Designing a minibinder for an Imm33 domain protein

The target is the immunity protein Imm33 domain-containing protein from Neisseriaceae.

Target sequence: MNAFAQALSSALDRCIATNTVAKQNRPVGFLYREAPVFENDSGWRFFSGDETDEYTDDPDNFSIVSLADIAKTNPETAALLSQPEGSAWELAEDGTFQTVADWQPQD

Starting binder sequence: NENETEEERRRRRLRNRHLTMLLPIIIVIMWLIEELKDTLSPGALAMMESMLAMLKKMNEEMAAERRRRQ

A model of the two together, with the target as the first chain:
Amino acid sequence: MNAFAQALSSALDRCIATNTVAKQNRPVGFLYREAPVFENDSGWRFFSGDETDEYTDDPDNFSIVSLADIAKTNPETAALLSQPEGSAWELAEDGTFQTVADWQPQD
Amino acid sequence: NENETEEERRRRRLRNRHLTMLLPIIIVIMWLIEELKDTLSPGALAMMESMLAMLKKMNEEMAAERRRRQ
């Protein structure tokens, strides 16, 4: 029930992902939630986790995609999508997502 | 930095992994241009493309400065 309701809600929401995730289909290895910046923006931002800083400084390396599509191709993230703004999660070696407790993004 | 442990280096990378405020705006404008290119007038499209170019240039300058401070 809750997973189904979340999937329906997520079908309308969008997110920003690096193209390693969005176009190259690498698994999500890092995600965080920030304040929305456009209508229907969930605030979720997805990374494969192996991107260089140069890669992530270039807007051409990102896409806006359906949150439902990310959850479909990365089902282990689906349970995290209800977490609040400021949440950050990394994929551990055991295949589970763990919080990044002291994550503090820089300008 | 070669003096960092492997774990410290990984945490520093994660700490730096985020979108700066300018990046989401640029990404949204890029997306809007693609979604609306067949709907917008040529003049409106040209205005959006000009704004995008200016924001990308600003972003490049900010990214270069941020790397200099690292």

None of these binders has been made or tested, and their structures and binding outcomes are all computed.

Q: How would H18L and M30W change the starting binder's interaction with the target?

A: They are predicted to weaken it greatly, so the start remains the working design. The binder's loop residue His18 rests against target Tyr32, Pro105 and Gln106 and hydrogen-bonds to the Gln106 backbone, while Met30, in its second helix, covers target Pro59 and Asp60. Leucine's side chain cannot make that bond, and tryptophan may be too bulky, but the variant has no reliable placement that could confirm either explanation.

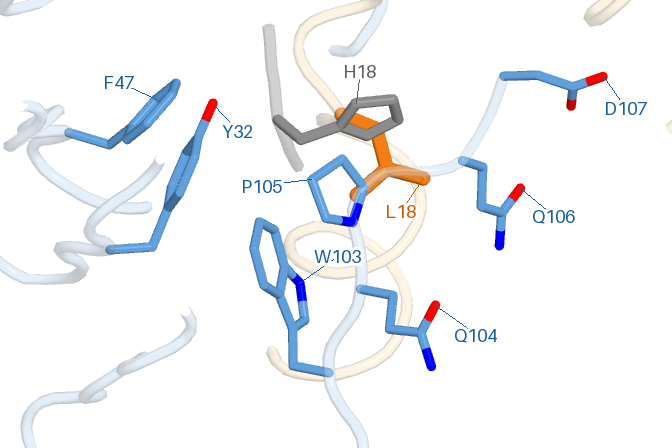
H18L near target Tyr32, Pro105 and Gln106, with the old side chain gray, the new one orange and target residues blue. Throughout, dashed lines are the polar contacts of just the one model drawn; some don't hold up in repeat predictions, and the text doesn't count them.

Q: Where does the variant with R17T, M30Y and R66H stand relative to the working design?

A: Far behind in predicted binding. Binder Thr17 still meets target Phe30 and Phe47 but gives up arginine's bonds to Glu51. Binder Tyr30 only grazes target Asp60, and His66, in the binder's third helix, lacks the salt bridge to target Asp57. Any of these losses could contribute.

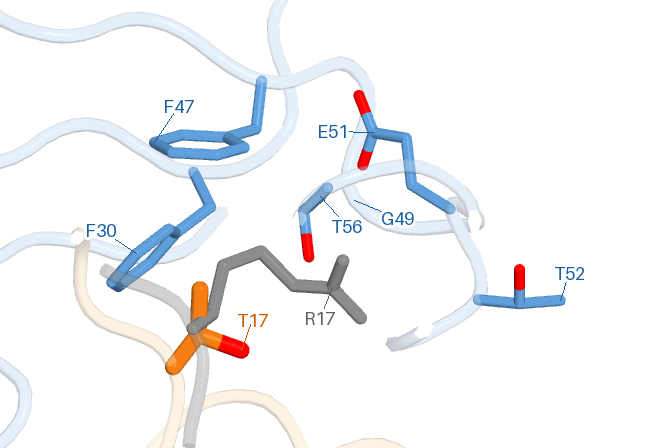
R17T beside target Phe30, Phe47 and Glu51.

Q: Are H18Y and R67Y together neutral for binding?

A: No, they are predicted to be detrimental. Binder Tyr18 lies against target Tyr32, Trp103 and Pro105 but loses the hydrogen bond to Gln106. Binder Tyr67 gives up a salt bridge to target Asp57 and scarcely reaches Glu54. Aromatic bulk seems a poor exchange for these polar contacts.

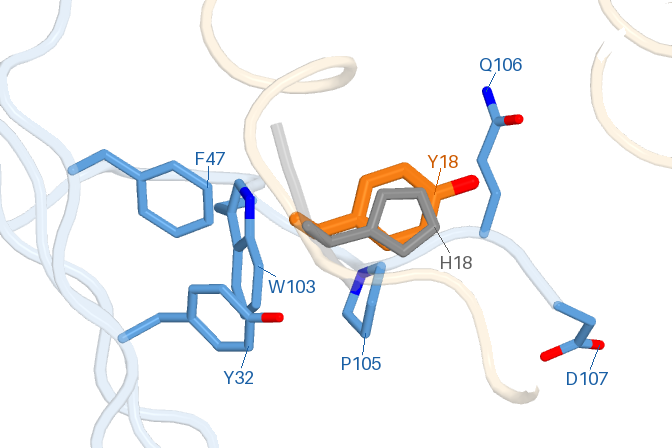
H18Y among target Tyr32, Trp103, Pro105 and Gln106.

Q: What would R11K, L23P and V28L do to the interaction?

A: They are expected to weaken it. In the binder's second helix, Pro23 loses leucine's contacts with target Asp57 and Pro59, although Leu28 keeps target Phe38 and adds Ile64. Binder position 11 has no lasting contact either way. The binder shifts, and its Leu14 and Arg17 leave target Phe30 and Phe47 respectively, perhaps because proline alters how the helix sits.

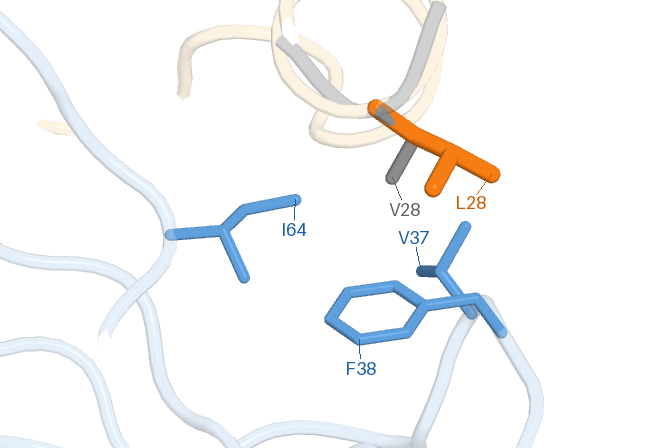
V28L next to target Val37, Phe38 and Ile64.

Q: How does the variant with R11Q, L23P and R66P compare with the working design?

A: Its predicted binding is far poorer, and no dependable bound arrangement emerges. The edits remove binder Leu23 from target Pro59 and binder Arg66 from target Asp57, whereas position 11 has no steady contact to lose. Proline lacks a backbone hydrogen-bond donor, so it may also disturb both helices.

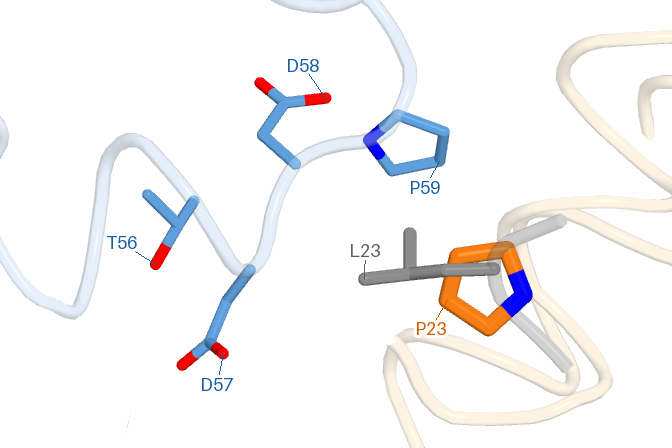
L23P alongside target residues Thr56 to Pro59.

Q: Is the pairing of R15D and R17M a neutral change?

A: No, it is predicted to be beneficial, and this variant becomes the working design. In the binder's first helix, Arg15 only brushes the target, but Asp15 hydrogen-bonds to the backbone of target Gln104 and pairs its own backbone with that of Gln106. Binder Met17 gives up the salt bridge to target Glu51 but stays on Phe30 and Phe47, whose rings plausibly suit a flexible, nonpolar side chain. Binder Arg11 also gains contacts with target Val100, Ala101 and Asp102. Neither edit can be credited alone.

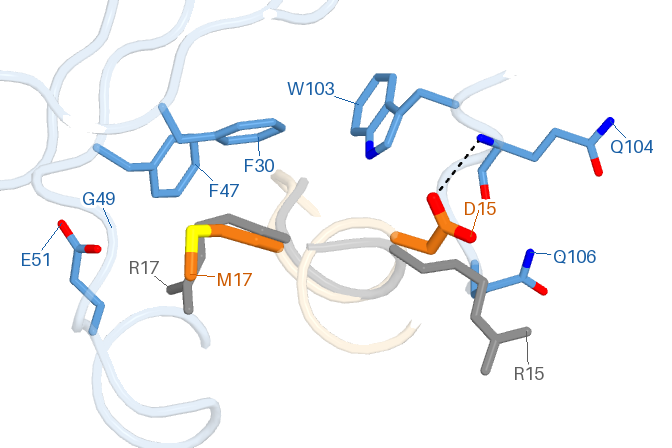
R17M and R15D with target Phe30, Phe47, Gln104 and Gln106.

Q: How would R9E and N16H affect the interaction?

A: They are predicted to strengthen it, and both are carried forward. Binder Asn16 hardly reaches the target, whereas His16 sits against target Asp53 and Asp57 and hydrogen-bonds to the latter. Binder Arg66 and Arg67 gain contacts with target Gln106 and Asp53 respectively. Binder position 9 makes no steady contact, so histidine offers the more visible explanation, though its effect is not isolated.

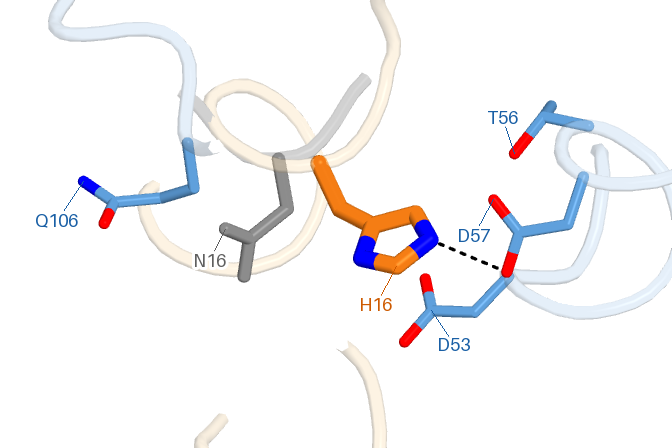
N16H facing target Asp53 and Asp57.

Q: Where do R11M, L14Q and H18E place the binder relative to the working design?

A: Far behind in computed binding. Binder Met11 loses the hydrogen bonds to target Ala101 and Asp102, and binder Gln14 loses leucine's hold on target Phe30 and Val100. Binder Glu18 leaves target Tyr32, Trp103 and Pro105 and merely skims Gln106. These largely nonpolar surfaces probably disfavor such strongly polar replacements.

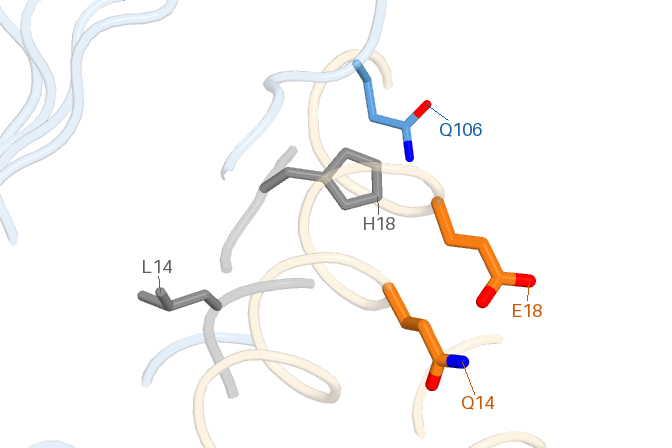
H18E and L14Q near target Gln106, with the old binder laid onto the new pose.

Q: Do I27M, W31Y and N59Y leave binding unchanged?

A: No, they are predicted to be highly detrimental. Binder Trp31 spans target Arg14, Phe38 and Ile64, while the smaller tyrosine holds none of them. Binder Met27 trades target Pro59 for Ser63. Binder Tyr59 finds contacts at target Thr56, Asp57 and Pro59, but these apparently cannot offset the losses, which extend to hydrogen bonds from the binder's first helix.

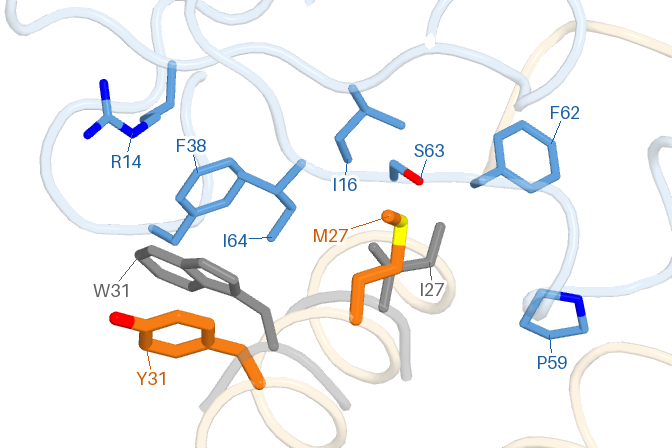
I27M and W31Y with target Arg14, Phe38, Pro59 and Ile64.

Q: How would R11G, V28L and Q70T alter the interaction?

A: They would weaken it, according to the prediction. Binder Gly11 has no side chain to reach target Ala101 and Asp102, and binder Asp15 loses its bonds to target Gln104 and Gln106. This loosening of the target's tail may outweigh new contacts elsewhere. Binder Leu28 keeps target Phe38, and binder Thr70 gives up only a glancing contact.

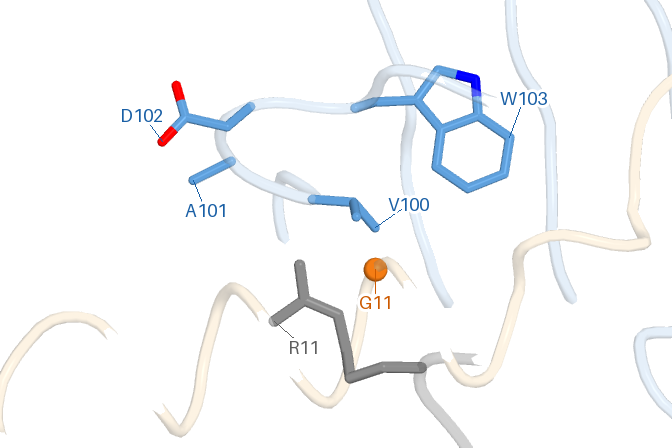
R11G beside target residues Val100 to Trp103.

Q: Where does the variant with H16K and R66H stand?

A: Behind the working design in predicted binding. Both edits remove a link to target Asp57: binder Lys16 loses histidine's hydrogen bond, and binder His66 loses arginine's salt bridge, though it still meets target Asp107. Lysine makes only faint contact, so a positive charge alone seems insufficient to engage this acidic patch.

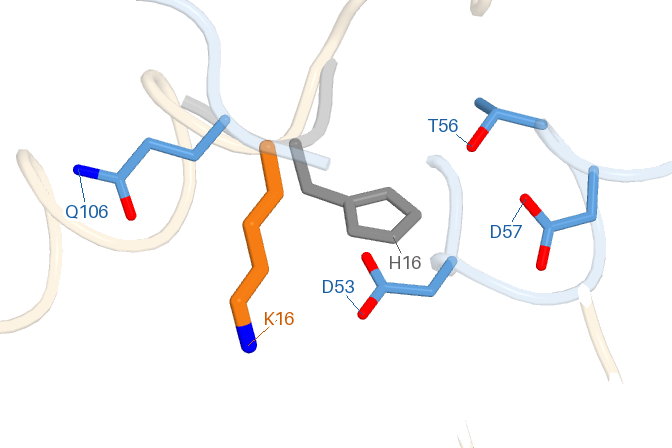
H16K near target Asp53, Asp57 and Gln106.

Q: Is the combination of H16N, P24K and V28I neutral?

A: No, it is predicted to improve binding, and all three edits enter the working design. Binder position 24 exchanges proline's contact with target Val37 for a lysine salt bridge to Glu34. Binder Ile28, one carbon larger than valine, covers target Val37 as well as Phe38. Together these plausibly outweigh the return to binder Asn16, which loses the hydrogen bond to target Asp57.

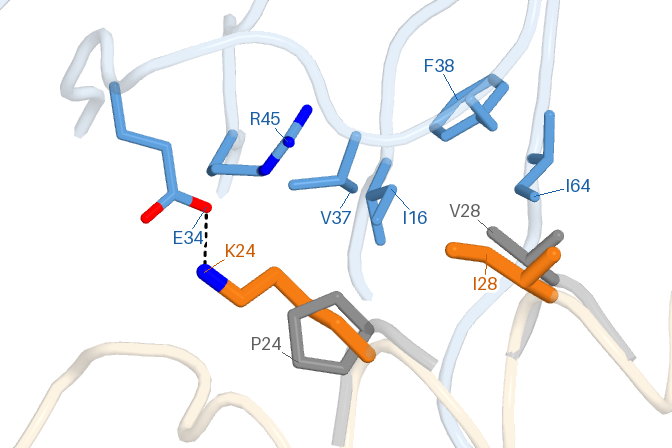
P24K and V28I with target Glu34, Val37 and Phe38.

Q: What effect would L23R and I26T have on the interaction?

A: Little or none is predicted, and the working design stays. Binder Arg23 swaps leucine's packing against target Pro59 and Phe62 for contact with Asp57 and a hydrogen bond to the Thr56 backbone. Binder Thr26 still touches target Pro59. The gains and losses appear to balance.

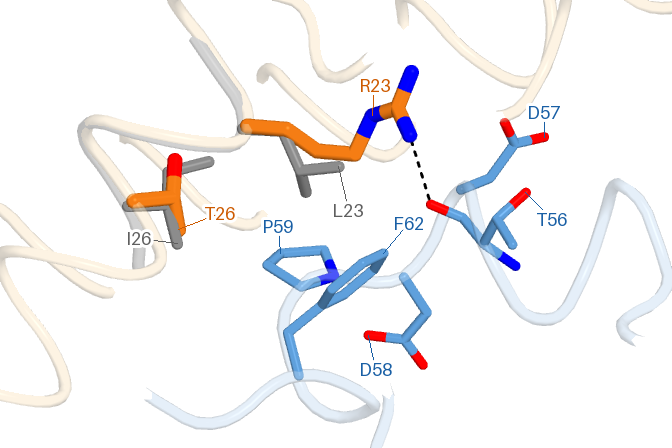
L23R and I26T near target Thr56, Asp57, Pro59 and Phe62.

Q: How does the variant with D15T and I27D fare against the working design?

A: It falls far behind in predicted binding and cannot be placed reliably. Binder Ile27 normally nestles among target Ile16, Pro59, Phe62 and Ile64, where burying a charged aspartate would probably be costly. Replacing binder Asp15, which bonds to target Gln104, may contribute too.

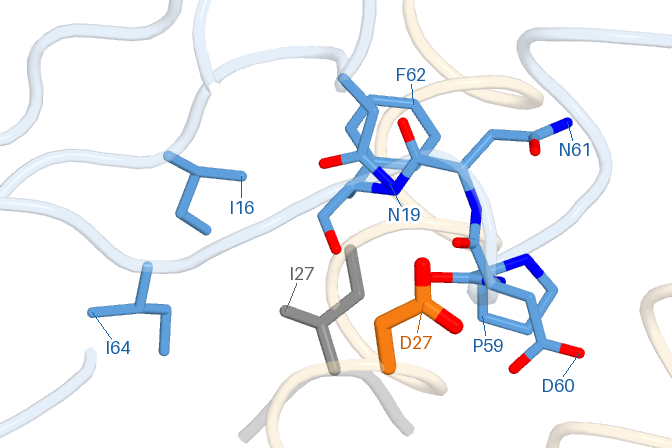
I27D among target Ile16, Pro59, Phe62 and Ile64, with the variant laid onto the earlier design's pose.

Q: Are I26V and T39V neutral as far as binding goes?

A: Yes, they are predicted to be about neutral, and neither is kept. Binder Val26 reaches target Pro59 as isoleucine does, so the extra carbon seems dispensable. Binder position 39 has no steady target contact with either side chain.

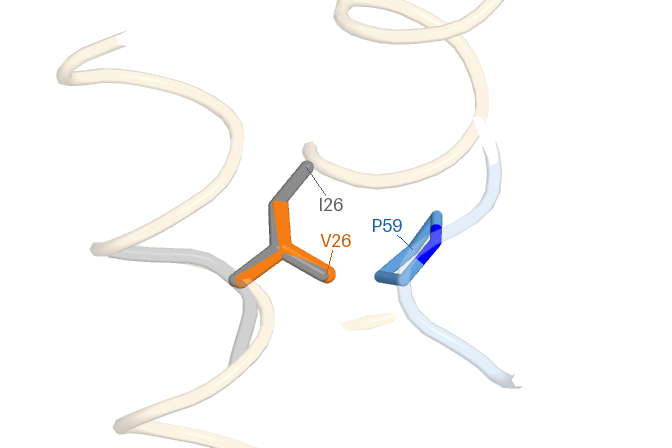
I26V next to target Pro59.

Q: How would D15R and T20S change the interaction?

A: They are expected to leave it much the same, so the working design holds. Binder Arg15 forms a salt bridge with target Asp102 and a backbone bond with Gln104, possibly offsetting the hydrogen bonds that binder Arg11 loses. Binder Ser20 gives up only a faint touch on target Asp107. Aspartate therefore seems optional at position 15 in this setting.

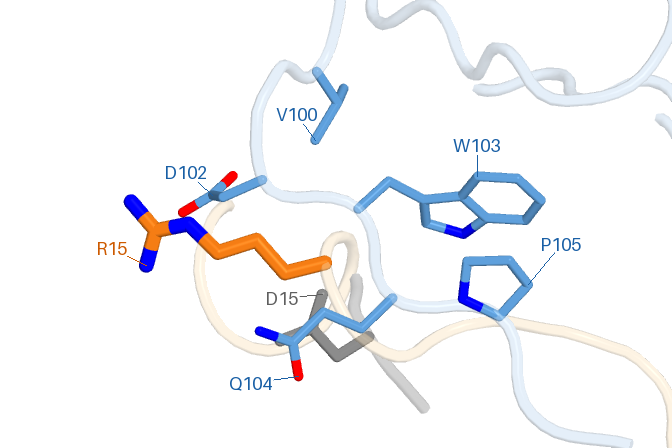
D15R beside target Asp102, Trp103 and Gln104.

Q: Where does the variant with T20N and I27M rank?

A: Below the working design in predicted binding. Binder Asn20, like threonine, just grazes target Asp107. Binder Met27 loses target Ile64, and the binder's Leu19, Leu23 and Met30 also shed packing contacts. Branched isoleucine may fit this hydrophobic patch better than flexible methionine, consistent with the earlier variant containing I27M.

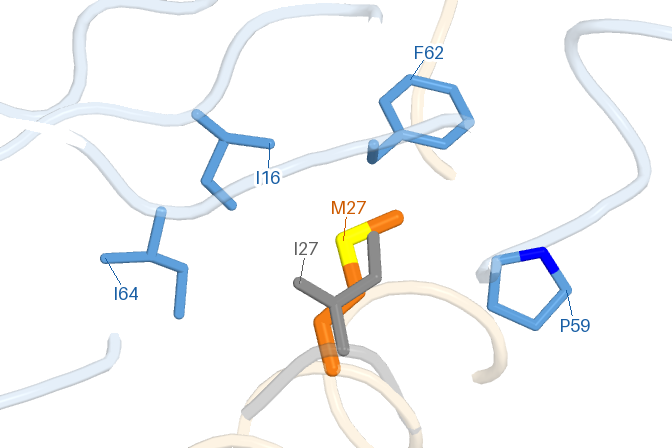
I27M with target Ile16, Pro59, Phe62 and Ile64.

Q: Is K24R with I26T a neutral change?

A: No, it is predicted to be detrimental, and the edits are dropped. Binder Arg24 keeps the salt bridge to target Glu34, and binder Thr26 stays on target Pro59, so the direct contacts do not explain the decline. Losses elsewhere, including binder Leu19 from target Phe47, may matter.

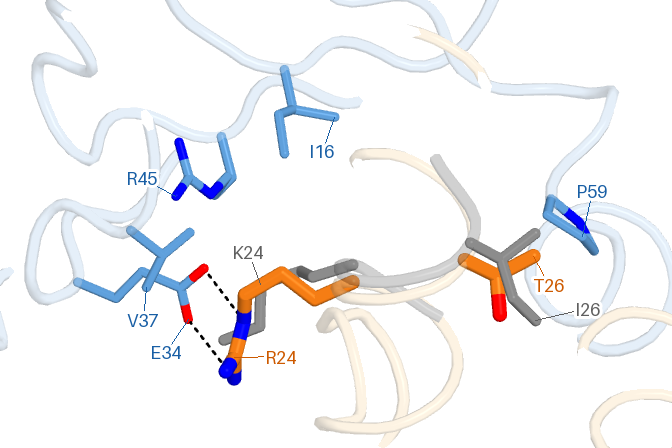
K24R and I26T near target Glu34, Val37 and Pro59.

The best design overall carries R9E, R15D, R17M, P24K and V28I, with position 16 back at asparagine. It is predicted to bind far better than the start, with a confidently modelled interface.

Final sequence: NENETEEEERRRRLDNMHLTMLLKIIIIIMWLIEELKDTLSPGALAMMESMLAMLKKMNEEMAAERRRRQ

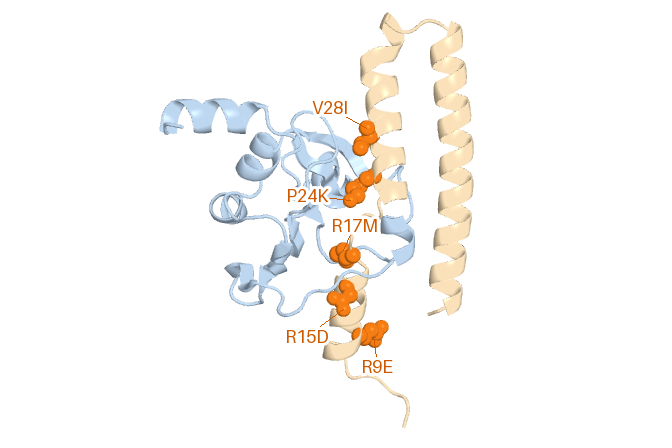
The final complex, with the target pale blue, the binder pale orange and side chains that differ from the start as orange spheres.

The predictions favor a hydrophobic center. Binder Ile27 fills the patch formed by target Ile16, Pro59, Phe62 and Ile64, flanked by the binder's Leu19, Ile28 and large aromatic Trp31. Nonpolar binder Leu14 and Met17 cover target Phe30, while binder His18 combines packing against target Tyr32 with a hydrogen bond to the target's tail.

Around that center, they favor well-placed positive side chains on the binder: Lys24 for target Glu34, Arg66 and Arg67 for target Asp57, and Arg11 for the backbone of target Ala101 and Asp102. Binder positions 15, 23 and 26 allow some variety. Although the evidence comes from combined edits, the predictions argue against proline at binder positions 23 and 66, polar or charged side chains at 14 and 27, methionine at 27, and replacing His18, Met30, Trp31 or the arginines that meet target Asp57.